# Substitution analysis of a nanobody designed against an aminopeptidase

The target is an aminopeptidase from the Bacteroidota/Chlorobiota group.

Target sequence (possibly a single domain): MGSVPENFTYKGKTYTPKTFAASLGIDPGDYISFTSYTHHPFYSSFVLEIPDNWSNGSFINVPIEDLVAIAENAVENGYSVAWDGDVSEKTFSARKGIAVLPANDRGEEVWEKPGEEVSATQELRQQTFESFSTTDDHLMHITGVAKDQNGTHYFYIKNSWGEISPYDGYLYMSEPYFRLKTVSIMVHKDAVPENVKKKLGWNL

Starting nanobody (numbered sequentially, not by an antibody scheme): QVQLQESGGGLVQAGGSLRLSCVASGRPISEYPNVWFRQAPGKERKFVAAILGSRLFYAESVKGRFTISRDNAKNTVHLQMNSLKPEDTAVYYCHSPHIETGASYWGKGTQVTVSS

The predicted pose of the binder on its target:
Amino acid sequence: MGSVPENFTYKGKTYTPKTFAASLGIDPGDYISFTSYTHHPFYSSFVLEIPDNWSNGSFINVPIEDLVAIAENAVENGYSVAWDGDVSEKTFSARKGIAVLPANDRGEEVWEKPGEEVSATQELRQQTFESFSTTDDHLMHITGVAKDQNGTHYFYIKNSWGEISPYDGYLYMSEPYFRLKTVSIMVHKDAVPENVKKKLGWNL
Amino acid sequence: QVQLQESGGGLVQAGGSLRLSCVASGRPISEYPNVWFRQAPGKERKFVAAILGSRLFYAESVKGRFTISRDNAKNTVHLQMNSLKPEDTAVYYCHSPHIETGASYWGKGTQVTVSS
């Protein structure tokens, strides 16, 4: 286990979390981390049990449907989403620009054509987390949403994080992939949909 | 060496149409992702549409109005833009990521201006 870093490097510059936020014009107090796991109550905060939560930060727990809705609402209203998740699936390829979860082995056709994907339920998501089949191993920024010709929802990801990320360019992550392999997201508090704010007790 | 050249921009009235083209050299467009982005003055560059194999992707703001296509024989990607709105005013860029090295190729852009 590494030490808890007080700074990090992004695009060749060294930052603390505070100076990085300032370089982007961001107030860190305005940002909220969300996750979706059933071993804690939904609509409550807890310290997520992952190796990369070295600062013991709190995450707000929501059902997977709300996690998707938060991410979609954020990008549709001009906010980016900091995504933390697992990129270990064979059908995640920065080189192909695609991250999908095919329901059946499609070989190389998986890169060429849309097809049926797994049903990424709350239960399946929990199973892969508890078996360590899903771990947090990469940070990316969701900057948009897209749909393919069959109407399947995708998150558009710009993954040009300099020395931190080997991925340069774009990536289209299907909603099933997002549902299964996302560990957490971080968004501006104003990007949270009103119905989720009500469930969290943010009435004011 | 990969080079991308956009054309087809111009001034058009709201409700009109334009067809953008991006001619590639240095590699076949059929073998790589091809993407359109746009950048309005003072704004960040935003995704518009992409073609990856037979997968076609559209931003929600343009779906139903814009169509991406390619002509492999001419090594050209097109963006057909119909029902144009003033908010579509931007410089449109053709983009092709460099799959092996992570470098990106960008065209120089073509201006689209939609007047009300």

All structures and effects on binding are computed predictions, not measurements.

## 1. Design I99L/E100S/A103V

Compared with the starting binder, which serves as the first template, I99L, E100S and A103V in CDR3 produce equivalent predicted binding. L99 keeps the isoleucine's contact with target R95 and also reaches K96. Binder residue 100 only grazes target R95 in either form, and residue 103 makes no stable contact. The template is retained.

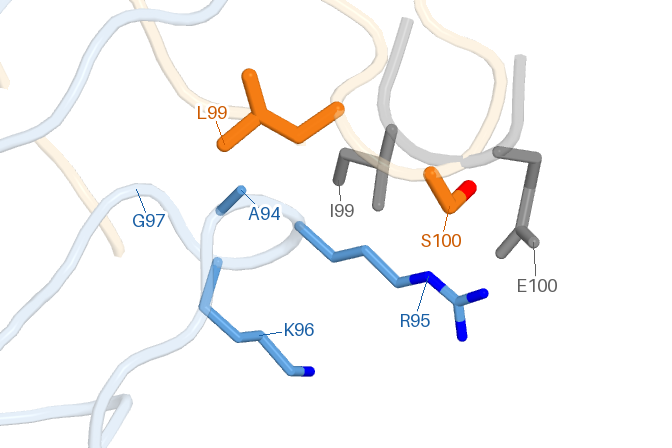
I99L and E100S near target R95 and K96, with old side chains gray, new ones orange and target residues blue. In every panel, a dashed line is a polar contact in that particular model; only those that persist from model to model count as bonds in the text.

## 2. Design L52F/S54Y/A103V

L52F and S54Y in CDR2, with A103V in CDR3, are predicted to be affinity-neutral. L52 rests against target G97, I98 and Y172, whereas F52 lies against K96. Y54 keeps the main-chain hydrogen bonds to target E112 and Q149 but loses the serine hydroxyl's bond to the E112 backbone. None is carried forward.

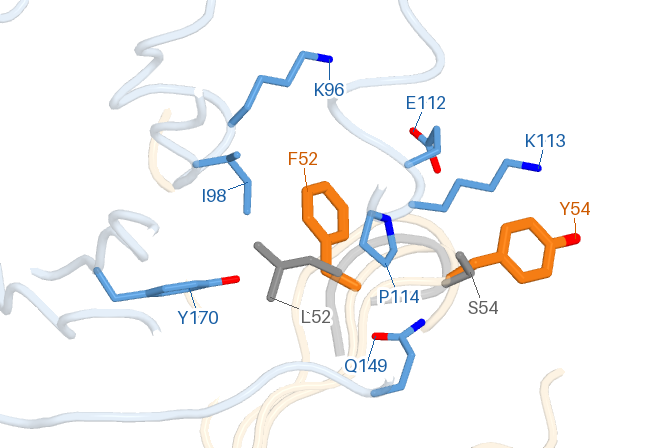
L52F and S54Y with target K96, I98, E112 and Q149.

## 3. Design V35S/L56W/F57D

V35S in CDR1, with L56W and F57D in CDR2, is expected to weaken the complex greatly. In the template, V35 brushes target Y172, the L56 backbone bonds to Q149, and F57 sits among I98, D148, Y154 and Y172. Aspartate plausibly suits this largely hydrophobic patch poorly, particularly beside acidic D148. However, the variant cannot be placed reliably and no substitution is isolated. The template stands.

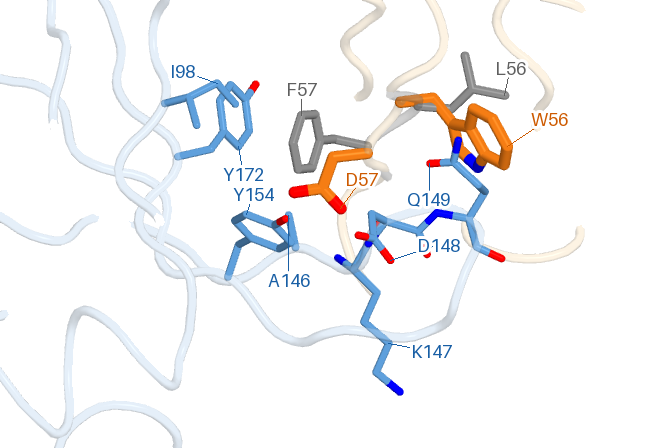
F57D and L56W superimposed on the template's pose, with target I98, D148, Q149, Y154 and Y172.

## 4. Design L56Q

L56Q in CDR2 produces tighter predicted binding than the template. The backbone hydrogen bonds to target Q149 persist, and the glutamine now also packs against that residue. A polar amide probably makes a better neighbour for Q149 than leucine does. Although binder F37 loses contact with target Y156, this design becomes the template.

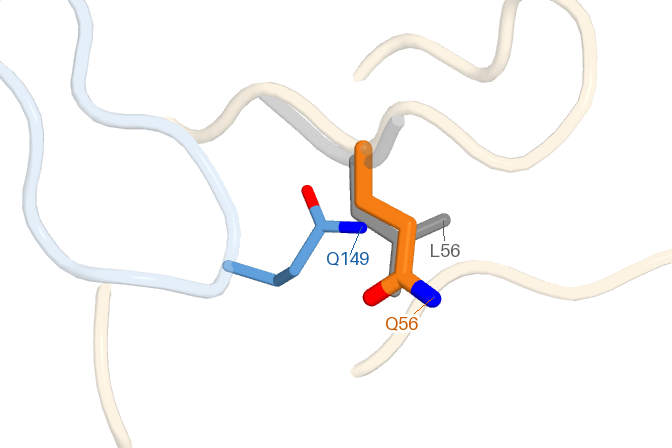
L56Q beside target Q149.

## 5. Design R55S/Q56R/F57W

The CDR2 substitutions R55S, Q56R and F57W are predicted to be strongly affinity-reducing. Template R55 lies along target I98, K113 and P114 and hydrogen-bonds to Y154 and the V110 and K113 backbones. Serine is probably too short to replace it, while tryptophan may crowd the F57 site and R56 may disturb packing against target Q149. Without a dependable bound model, these remain conjectures. The design is discarded.

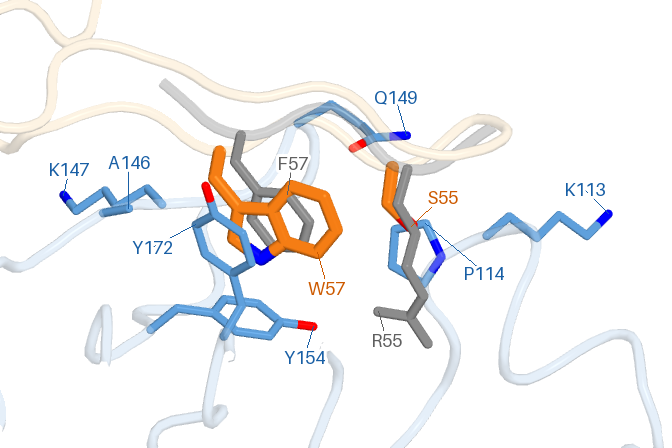
R55S and F57W with target K113, P114, Y154 and Y172.

## 6. Design Q56I/H98D/S104G

Q56I in CDR2, with H98D and S104G in CDR3, is expected to weaken the complex. Like the original leucine, I56 keeps the backbone bonds to target Q149 without packing against it. The CDR3 substitutions alter only marginal contacts around target P166–D168. The result agrees with design 4, although Q56I is not isolated. The template is unchanged.

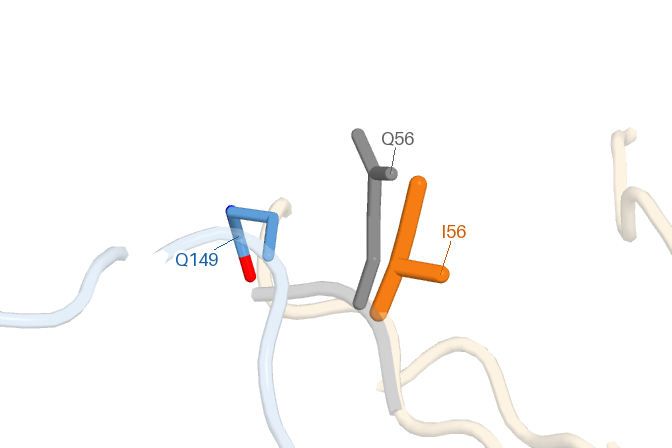
Q56I beside target Q149.

## 7. Design G53R

Relative to the template, G53R in CDR2 produces tighter modelled binding. Glycine scarcely reaches target E112, whereas arginine packs against W111 and E112 and forms a salt bridge with the latter. These gains apparently outweigh the nearby positive charge of target K96 and the loss of binder S54's side-chain bond to the E112 backbone. G53R enters the template.

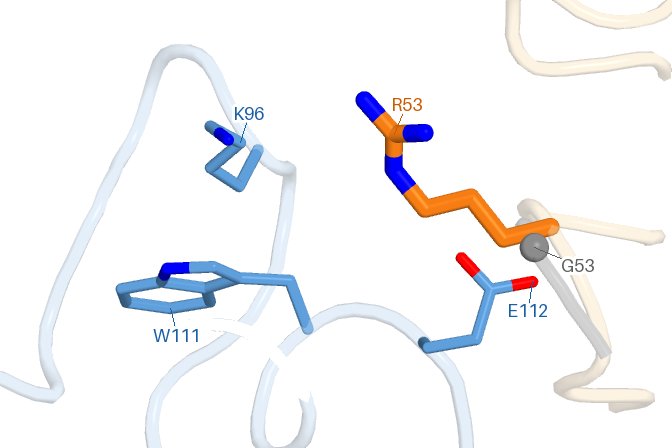
G53R with target K96, W111 and E112.

## 8. Design S54E

S54E in CDR2 is computed to be affinity-neutral. The main-chain bonds to target E112 and Q149 survive. Glutamate gains packing against target K113 but gives up a hydrogen bond to E112 and brings a like charge near it, effects that may cancel. The template keeps serine.

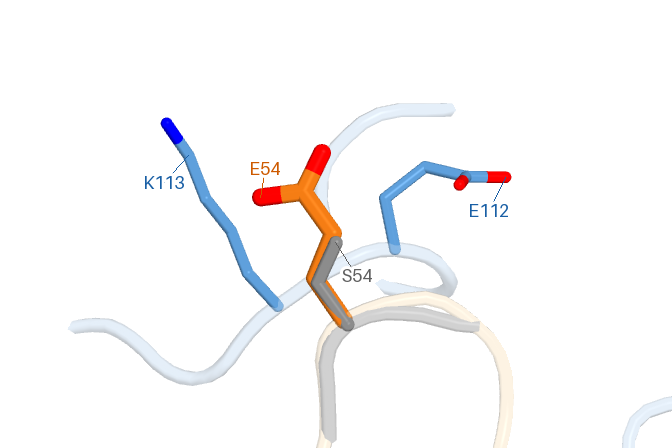
S54E with target E112 and K113.

## 9. Design S54E/P97R/I99M

S54E in CDR2, with P97R and I99M in CDR3, is expected to leave the strength of the complex essentially unchanged. E54 behaves as in design 8. Where proline only skims target D168, R97 bonds to its backbone and contacts G169, while M99 extends the packing at target R95 to K96. The added contacts bring no evident benefit, and the template stands.

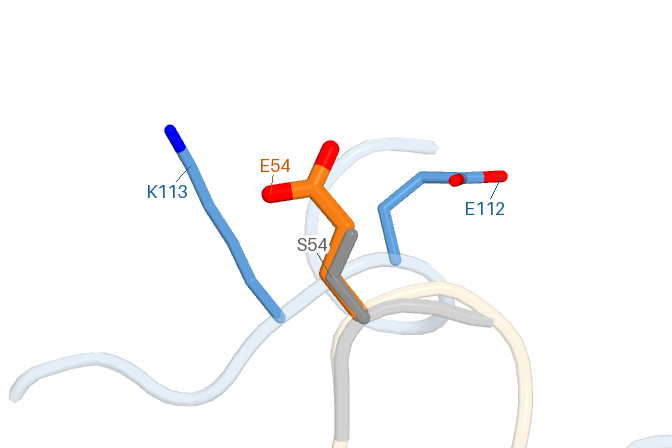
S54E in this combination, beside target E112 and K113.

## 10. Design R53M/Y58W/I99T

R53M and Y58W in CDR2, with I99T in CDR3, produce looser predicted binding than the template. M53 still touches target E112 but lacks the salt bridge and the W111 contact. W58 keeps the backbone bond to target K147 and spreads over D148 and Q149, while binder Q56 loses its Q149 packing. T99 adds a bond to the target R95 backbone. The losses at binder positions 53 and 56 could each contribute. The design is not adopted.

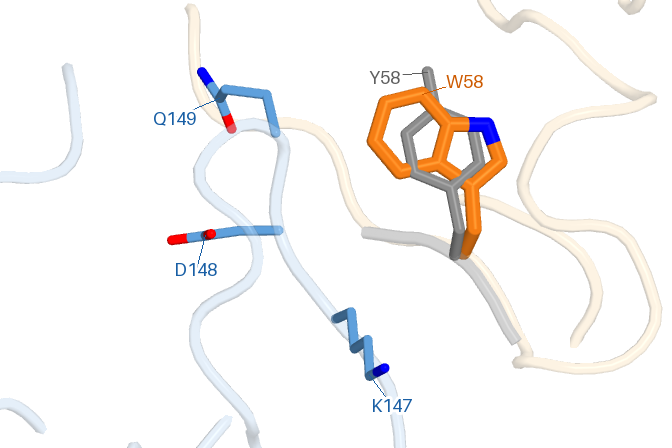
Y58W with target K147, D148 and Q149.

## 11. Design S54E/R55F/I99M

S54E and R55F in CDR2, with I99M in CDR3, are predicted to be affinity-enhancing. F55 trades arginine's hydrogen bonds for broader packing across target I98 and W111–P114, and removes a positive charge near target R106. E54 contacts target K113, while M99 makes only glancing contacts. Because S54E and I99M also appear in the neutral design 9, the aromatic ring is a plausible explanation, but R55F is not tested alone. All three enter the template.

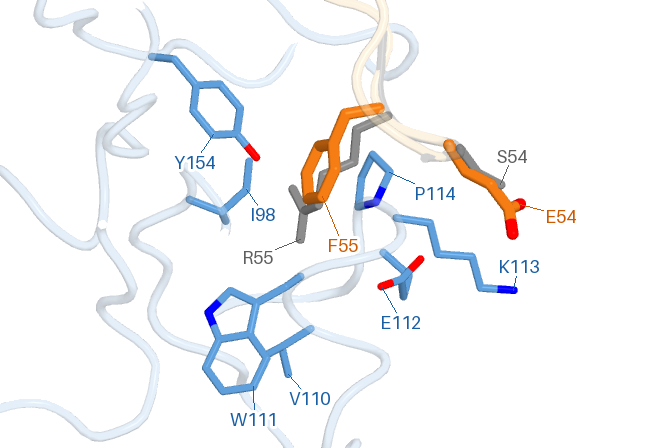
R55F and S54E with target I98, V110–P114 and Y154.

## 12. Design F55V/Y58F/G102E

F55V and Y58F in CDR2, with G102E in CDR3, are expected to weaken the complex severely. V55 still meets target K113 and P114 but no longer reaches I98, W111 or E112. F58 preserves the backbone bond to target K147, and E102 has no persistent contact. Lost packing at binder position 55 may be responsible, though the substitutions are not separated. The template is retained.

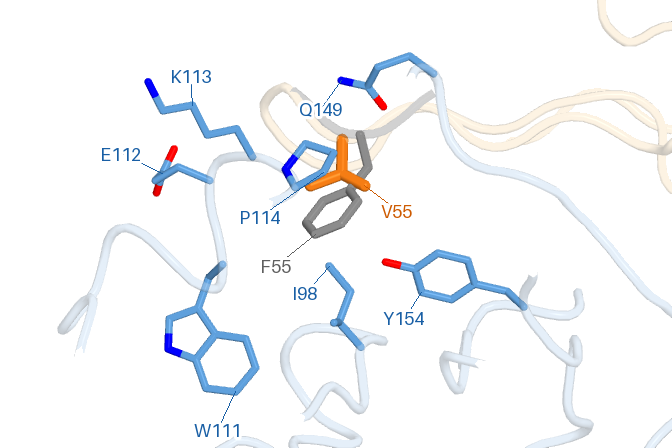
F55V with target I98 and W111–P114.

## 13. Design R53V

R53V in CDR2 produces predicted binding equivalent to the template's. Valine stays against target E112 but loses the salt bridge, the K96 packing and the bonds to the K96 and W111 backbones. Possibly in compensation, binder L52 gains contact with target Y172 and binder F55 a backbone bond to E112. The salt bridge thus appears dispensable here, but R53 remains in the template.

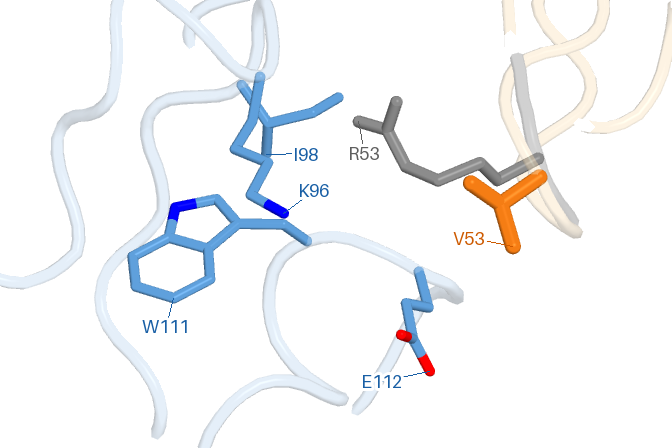
R53V with target K96, I98, W111 and E112.

## 14. Design P33N/P97R/H98D

P33N in CDR1, with P97R and H98D in CDR3, is computed to be affinity-enhancing. P33 has no stable contact, whereas N33 packs against and hydrogen-bonds to target Y172, which binder L52 now also touches. R97 only brushes target D168 and G169, and residue 98 remains unengaged. Closer engagement of Y172 may explain the gain, although P33N is not isolated. All three are carried forward.

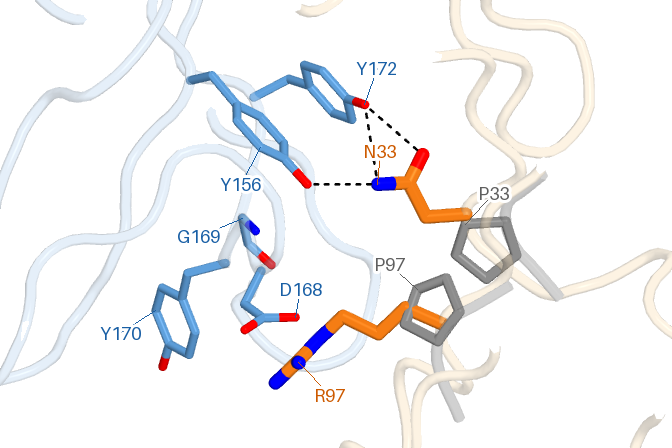
P97R and P33N with target D168, G169 and Y172.

## 15. Design E54D/F55M/F57R

The CDR2 substitutions E54D, F55M and F57R are expected to weaken the complex greatly. They shorten a side chain that contacts target K113 and remove both rings adjoining target I98, putting a charged residue at binder position 57. Hydrophobic packing probably suffers, but the bound arrangement is too uncertain to confirm this. The template stands.

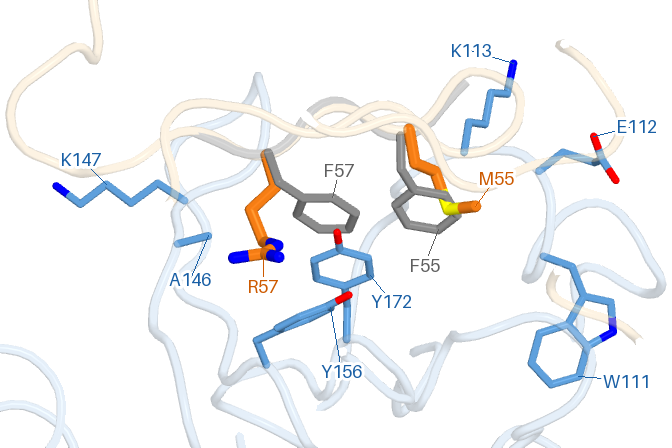
F55M and F57R superimposed on the template's pose, with target W111–K113, K147 and Y172.

## Final design and target preferences

Design 14 is the best overall and is predicted to bind far better than the starting nanobody, with a confidently modelled interface. It carries P33N, G53R, S54E, R55F, L56Q, P97R, H98D and I99M.

Final sequence: QVQLQESGGGLVQAGGSLRLSCVASGRPISEYNNVWFRQAPGKERKFVAAILREFQFYAESVKGRFTISRDNAKNTVHLQMNSLKPEDTAVYYCHSRDMETGASYWGKGTQVTVSS

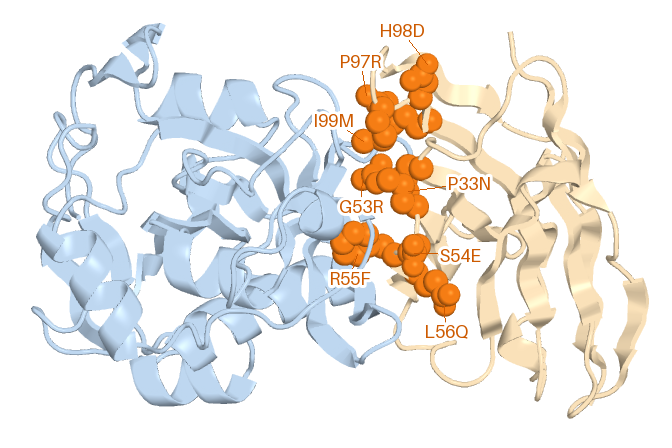
The final complex, with the target pale blue, the binder pale orange and side chains that differ from the start as orange spheres.

The predictions favor an interface centred on CDR2. Phenylalanine suits binder position 55, against target I98 and W111–P114, and position 57, against target I98, D148, Y154 and Y172. Binder positions 54, 56 and 58 form backbone hydrogen bonds with target E112, Q149 and K147, respectively. Position 54 tolerates serine, tyrosine or glutamate, whereas 56 favors glutamine over the aliphatic residues tried. Position 53 benefits from a side chain that reaches target E112, with arginine and valine comparable. Binder L52 and N33 add support at target Y172, and binder E60 and E100 form salt bridges with target K147 and R95.

The predictions argue against shrinking binder position 55 or replacing F57: every such design fares far worse, albeit alongside other substitutions. Adding CDR3 contacts shows no clear benefit.